# Fitting a minibinder to a MEDS domain

A lone tyrosine sits in a loop at the binding site of this target, a MEDS domain-containing protein from Steroidobacteraceae. The site also includes acidic side chains, glutamines and leucines.

Target sequence: MSNSAHIVHFFRSDEEYVRAAGYFLREGLEAHETCVAVATAEHHRQLDRYLRESGLDPDLLSAEYRYVPLQAEQMLPTFFDAQAGIDQDRFHRQFNQLVIQAASRGQPVRLFGEMVSLLAEQGRPALAIQLEELWNELSRQHSFSLFCAYKVSPFTENPRYRKLLHSIHSHVVCEGA

Starting binder, a helical miniprotein of 71 residues: DIIKILRSLLNELKKIVEDKDFDNKKIISIQKKYRKYLDKAIKELGKSNKEIRKIAKEVRKVRPLIILKSQ

A model of the two together, with the target as the first chain:
Amino acid sequence: MSNSAHIVHFFRSDEEYVRAAGYFLREGLEAHETCVAVATAEHHRQLDRYLRESGLDPDLLSAEYRYVPLQAEQMLPTFFDAQAGIDQDRFHRQFNQLVIQAASRGQPVRLFGEMVSLLAEQGRPALAIQLEELWNELSRQHSFSLFCAYKVSPFTENPRYRKLLHSIHSHVVCEGA
Amino acid sequence: DIIKILRSLLNELKKIVEDKDFDNKKIISIQKKYRKYLDKAIKELGKSNKEIRKIAKEVRKVRPLIILKSQ
Repeated sequence: MSNSAHIVHFFRSDEEYVRAAGYFLREGLEAHETCVAVATAEHHRQLDRYLRESGLDPDLLSAEYRYVPLQAEQMLPTFFDAQAGIDQDRFHRQFNQLVIQAASRGQPVRLFGEMVSLLAEQGRPALAIQLEELWNELSRQHSFSLFCAYKVSPFTENPRYRKLLHSIHSHVVCEGA
Repeated sequence: DIIKILRSLLNELKKIVEDKDFDNKKIISIQKKYRKYLDKAIKELGKSNKEIRKIAKEVRKVRPLIILKSQ
């Protein structure tokens, strides 16, 4: 029985990313959960390949609303602005709606996201932490499992930010899954 | 037939993307109908059916646009 948790994973390569994120999504899909993936366009191509190699059809699963692939590059600017930072009201309106729609099948919901990594890669690690806290606020209002991925960087190796990330998450998965 | 119904529902989803007057309840209702008829189509025609696969790819492209419009 997997825990209802907030997982963080640090990846060094796309291969590590796909193994960890792909397994998380595959596990949910095989258990008939609704799985949301907020990933870059390139990572979606790689995740699609992983799922197909596992015997799952991501296009059909998406049509069935069992799999909800969203592009992180498109989602992030709907509530984030480089000058103004994160608009918390827009985040809550958008992701409350997303989770309500995902839960409409009556099955458990899994959410994988890497928007936090995009913020960290843009030199905005404090905003990545703020986004993690917003995810936790959302999870207090809705029932879902959460998996966040970060590309390994000076931010993820900085002891102060590492300590904050550990305090936010219930599980930490490091290199090599 | 079942494919015609699915394409009509897909067209309704596409119109929501362009509609100025957005309504979450309408979106959920149309998505529920779509899932029902998709399940039926898969059972009757098989998941490898070419028209079902075409529709699935189109839905995958449209659904994120609906979510982005929720602002």

All structures and effects on binding were computed, not measured, and reflect a prediction model's view of the interface. Each mutant carried replacements in the binder and was compared with the baseline, the best design up to that point.

## 1. Positions 53 and 68

The replacements were R to L at position 53 and L to I at position 68. R53 had formed a salt bridge with target D57, while L68 lay against target Q74 and M75. Predicted affinity rose sharply, and this mutant became the baseline. L53 now met target L60, and I68 kept its predecessor's partners. The new hydrophobic pairing may have outweighed the salt bridge, though neither replacement was tested alone.

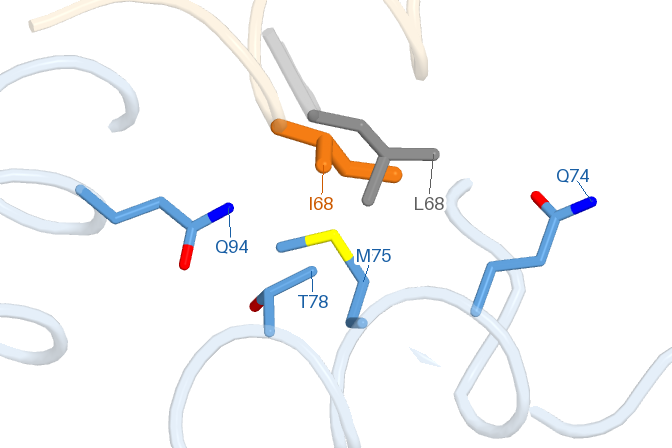
L to I at position 68, with the old side chain gray, the new one orange, and target Q74, M75, T78 and Q94 blue. Each close-up shows one of several predicted models, with close polar atoms joined by dashes; the text follows the consensus of the predictions, so the two can differ.

## 2. Positions 35 and 57

R to E at position 35 accompanied K to H at position 57. R35 had touched target E64 and R105, and K57 had paired with the charge of target D59. The mutant was predicted to bind much worse and was dropped. E35 only grazed those neighbors, while H57 hydrogen-bonded to D59. Removing positive charges beside acidic residues probably hurt.

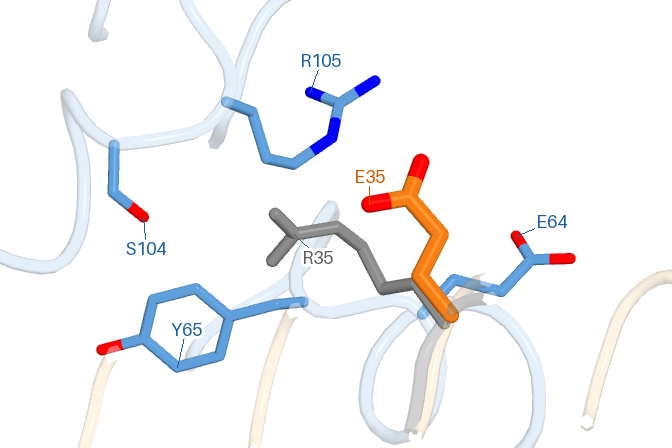
R to E at position 35, beside target E64, Y65, S104 and R105.

## 3. Positions 13 and 57

Next came L to I at position 13 and K to L at position 57. L13 had no consistent target contact, whereas K57 formed its salt bridge with target D59. The pair was computed to be strongly unfavorable, leaving the baseline unchanged. The binder could not be placed reliably. Losing the lysine's charge was again a plausible cause.

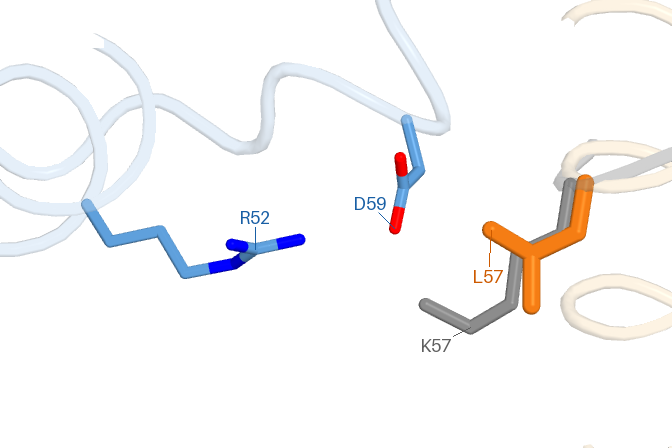
K to L at position 57, near target R52 and D59.

## 4. Positions 34 and 63

This mutant combined Y to F at position 34 with R to N at position 63. Y34 had rested on target A63; R63 had touched target Y65 and hydrogen-bonded to the backbone of target S62. Predicted affinity rose, and both replacements were kept. F34 and N63 still met A63 and Y65, respectively, but the hydrogen bond disappeared. These contacts did not explain the gain.

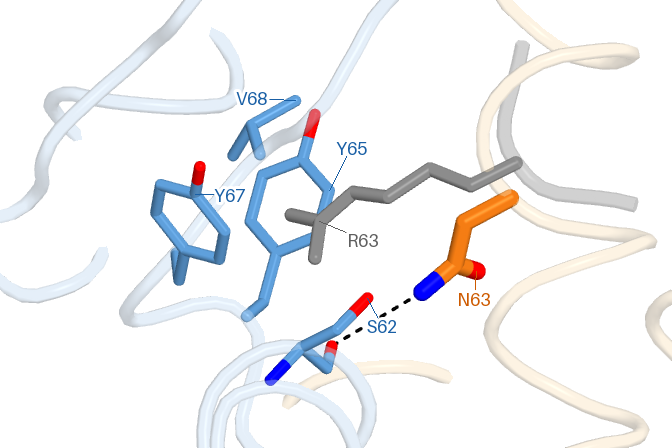
R to N at position 63, with target S62, Y65, Y67 and V68.

## 5. Positions 56 and 68

A to E at position 56 was paired with I to V at position 68. A56 had nestled against target D59 and L60, and I68 against target Q74 and M75. Predicted affinity fell steeply, so the baseline stood. No dependable binding arrangement emerged. Glutamate may have been repelled by D59, and valine may have been too short for its patch.

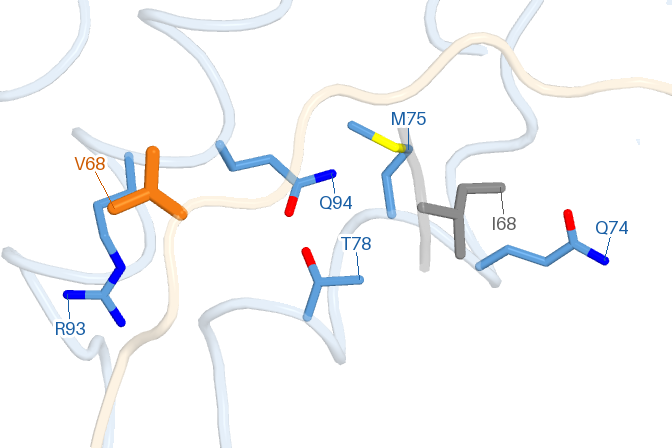
I to V at position 68, overlaid on the earlier design's pose, near target Q74, M75 and T78.

## 6. Positions 24 and 38

The binder's second helix received N to E at position 24 and L to Y at position 38. N24 had hydrogen-bonded to target Q97 and Q101, and L38 had covered target A63 and E64. Predicted to bind worse, the mutant was set aside. Y38 kept the same partners, but E24 lay against target I100 without asparagine's hydrogen bonds. Glutamate's inability to donate such bonds may have mattered.

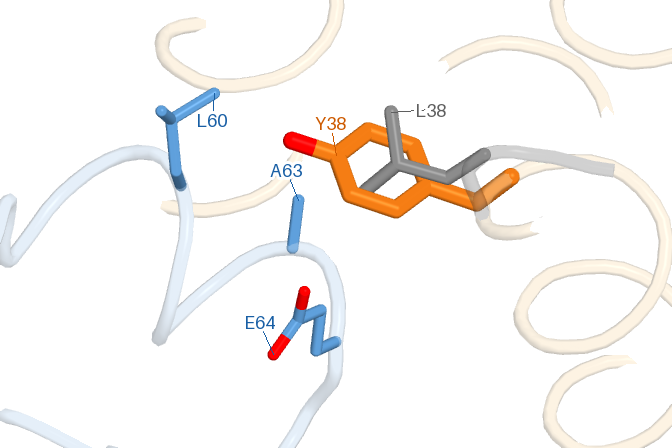
L to Y at position 38, beside target L60, A63 and E64.

## 7. Positions 35 and 59

Here the replacements were R to Y at position 35 and V to F at position 59. R35 had contacted target E64 and R105, and V59 target A63. The result was computed to be highly unfavorable, and neither was retained. The binder's placement became uncertain, perhaps because the aromatic rings crowded the interface.

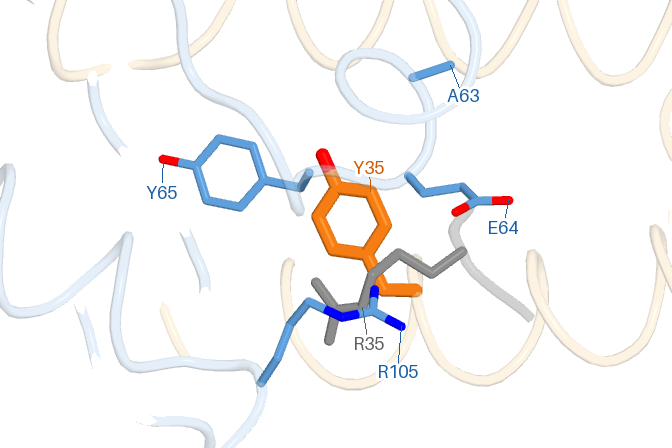
R to Y at position 35, with target A63, E64, Y65 and R105.

## 8. Positions 31 and 35

Q to R at position 31 came with R to A at position 35. Q31 had leaned on target Y65, while R35 touched target E64 and the similarly charged R105. This mutant was predicted to bind better and became the baseline. R31 stayed against Y65 and hydrogen-bonded to both it and target Q101; A35 merely brushed E64. The added bonds, relief of charge repulsion, or both could have helped.

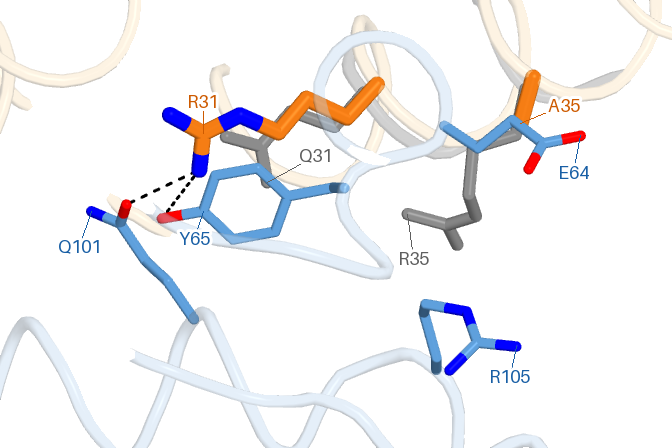
Q to R at position 31 and R to A at position 35, with target E64, Y65, Q101 and R105.

## 9. Positions 22 and 31

The next mutant carried F to Y at position 22 and R to F at position 31. F22, in a loop, had scarcely reached target Q97, while R31 bonded to target Y65 and Q101. Predicted affinity fell far below the baseline, which was retained. Y22 made no lasting contact. F31 still touched Y65, but its ring could not supply arginine's hydrogen bonds, a likely cost.

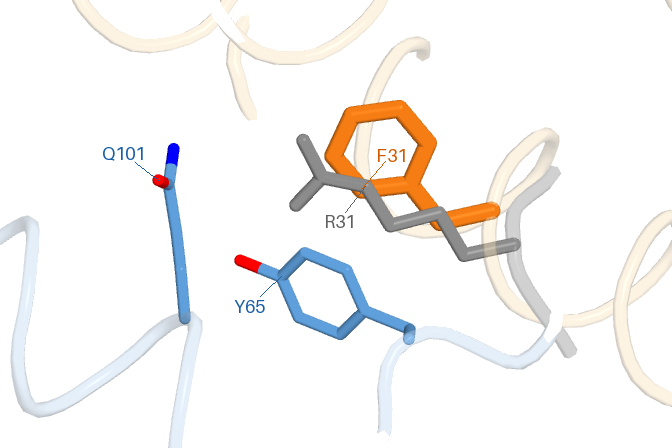
R to F at position 31, beside target Y65 and Q101.

## 10. Positions 24 and 60

N to R at position 24 was joined by R to H at position 60. N24 had bonded to target Q97 and Q101, and R60 had formed salt bridges with target D48 and D59. The mutant was predicted to bind far worse and was discarded. R24 touched target I100 instead, and H60 kept only the contacts with target S62 and P69. Either set of lost polar interactions could have been responsible.

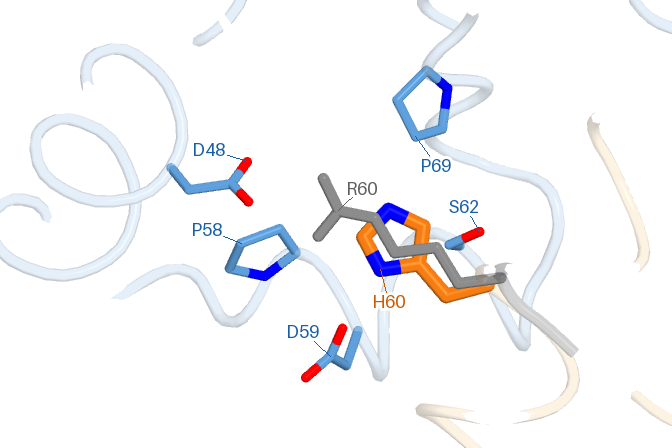
R to H at position 60, among target D48, P58, D59, S62 and P69.

## 11. Positions 56 and 66

The binder's third helix took A to P at position 56 and I to F at position 66. A56 had adjoined target D59 and L60; I66 had only skimmed target Q97 and Q101. Computed to be very unfavorable, the pair was not kept. No trustworthy complex was predicted, possibly because proline disrupted the helix.

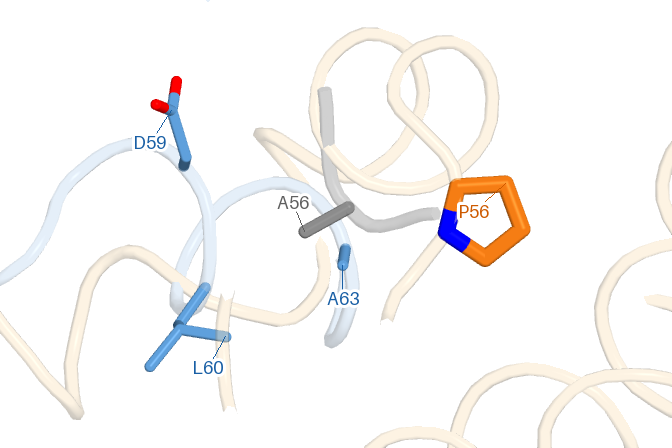
A to P at position 56, overlaid on the earlier design's pose, with target D59, L60 and A63.

## 12. Positions 64 and 71

P to A at position 64 accompanied Q to N at position 71. P64 had touched target L70, and the terminal Q71 target Q94. Predicted affinity was essentially unchanged, and the baseline stayed. A64 hardly reached L70, while N71 met target R90 and hydrogen-bonded to target Q94 and the backbone of target T78. Gains and losses may have cancelled.

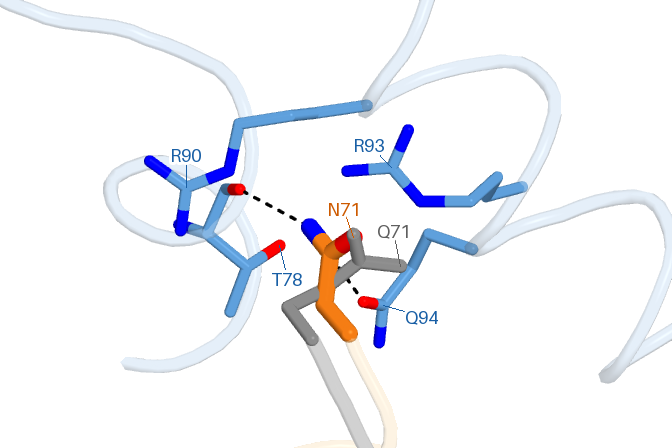
Q to N at position 71, near target T78, R90, R93 and Q94.

## 13. Positions 28 and 31

The replacements were I to V at position 28 and R to L at position 31. I28 had rested against target S104, and R31 had bonded to target Y65 and Q101. Predicted affinity fell sharply, and neither was adopted. V28 touched Q101 and S104, while L31 met Y65 without hydrogen bonding. As with phenylalanine, nonpolar contact alone seemed insufficient at position 31.

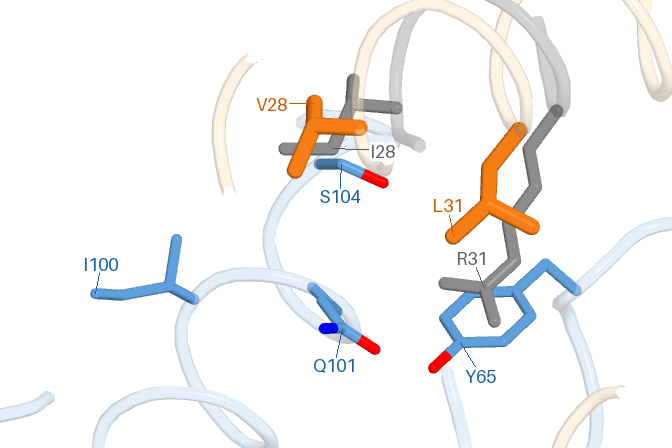
I to V at position 28 and R to L at position 31, with target Y65, I100, Q101 and S104.

## 14. Positions 56 and 60

This mutant combined A to N at position 56 with R to F at position 60. A56 had sat against target D59 and L60, while R60 bridged target D48 and D59. It was predicted to bind much worse and was dropped. Its position on the target was unresolved. Phenylalanine could not form those salt bridges, and asparagine may have been too large.

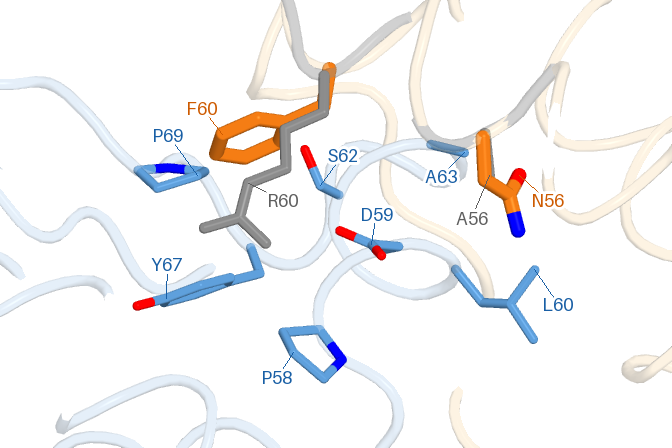
A to N at position 56 and R to F at position 60, overlaid on the earlier design's pose, near target D59, L60, S62 and P69.

## 15. Positions 27 and 67

I to S at position 27 came with I to Y at position 67. I27 had grazed target Q101, whereas I67 fitted against target M75, Q94 and L98. The pair was computed to be strongly unfavorable, so the baseline held. S27 remained marginal, Y67 found no stable partner, and binder R31 and S70 lost hydrogen bonds to target Y65 and Q97, respectively. Tyrosine probably overfilled this largely hydrophobic patch.

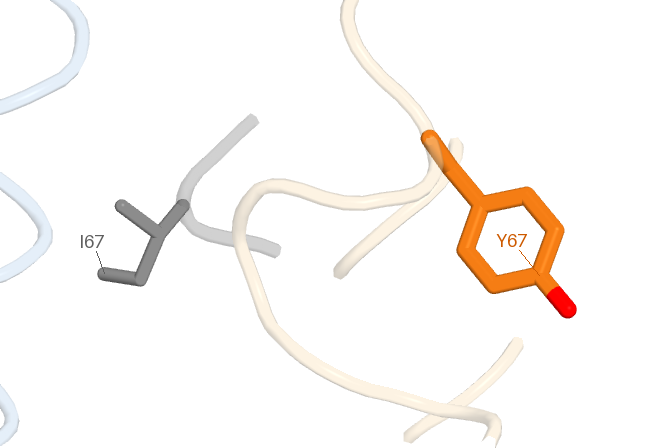
I to Y at position 67, with the old binder overlaid on the new pose and no target residue near enough to draw.

## 16. Positions 56 and 67

A to R at position 56 was paired with I to M at position 67. A56 had contacted target D59 and L60, and I67 target M75, Q94 and L98. Predicted affinity fell, and neither was kept. R56 gained a salt bridge with target D57, and M67 additionally reached target L70 and Q97, but binder L53 lost contact with L60. That loss may have outweighed the additions.

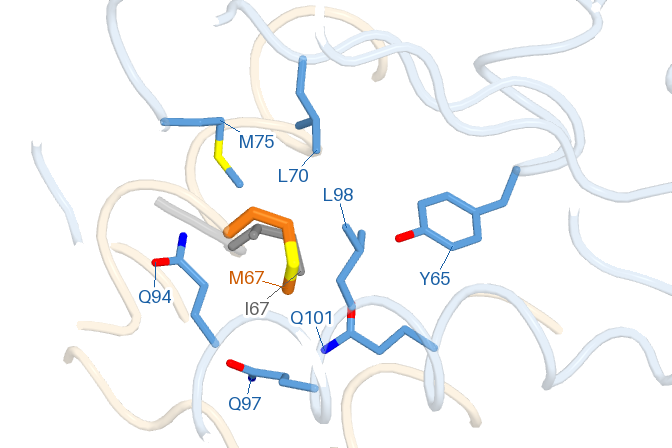
I to M at position 67, among target L70, M75, Q94, Q97 and L98.

## What this target wants from a binder

The best design was mutant 8, predicted to bind far better than the start. Its accumulated replacements gave it R31, F34, A35, L53, N63 and I68.

Final sequence: DIIKILRSLLNELKKIVEDKDFDNKKIISIRKKFAKYLDKAIKELGKSNKEILKIAKEVRKVNPLIIIKSQ

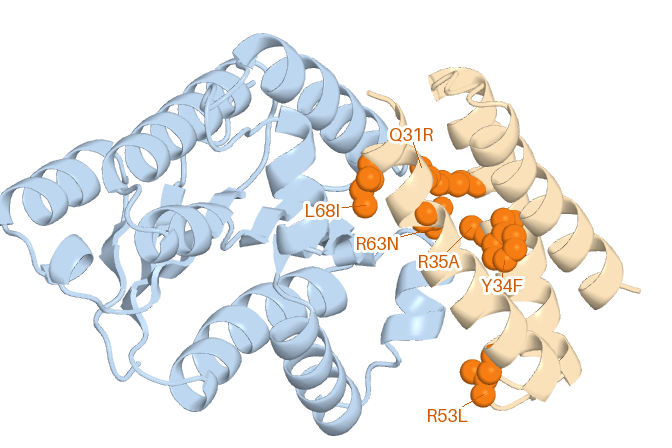
The final complex, with the target pale blue, the binder pale orange, and side chains that differ from the start as orange spheres.

Because replacements came in pairs, preferences at single positions remain inferences. The predictions favored positive side chains at binder positions 57 and 60, facing target D59 and, for R60, D48. They also favored hydrogen-bond donors: asparagine at 24 for target Q97 and Q101, and arginine at 31 for target Y65 and Q101.

Around these, the favored design placed hydrophobic side chains: L53 against target L60, F34, L38 and V59 around target A63, and I67 and I68 against target M75. Alanine suited positions 35 and 56, and every mutant that altered A56 was predicted to bind worse.

The predictions argued against removing those charges or donors, placing acidic residues beside the target's own, putting proline at 56, or introducing aromatic bulk at 59 or 67.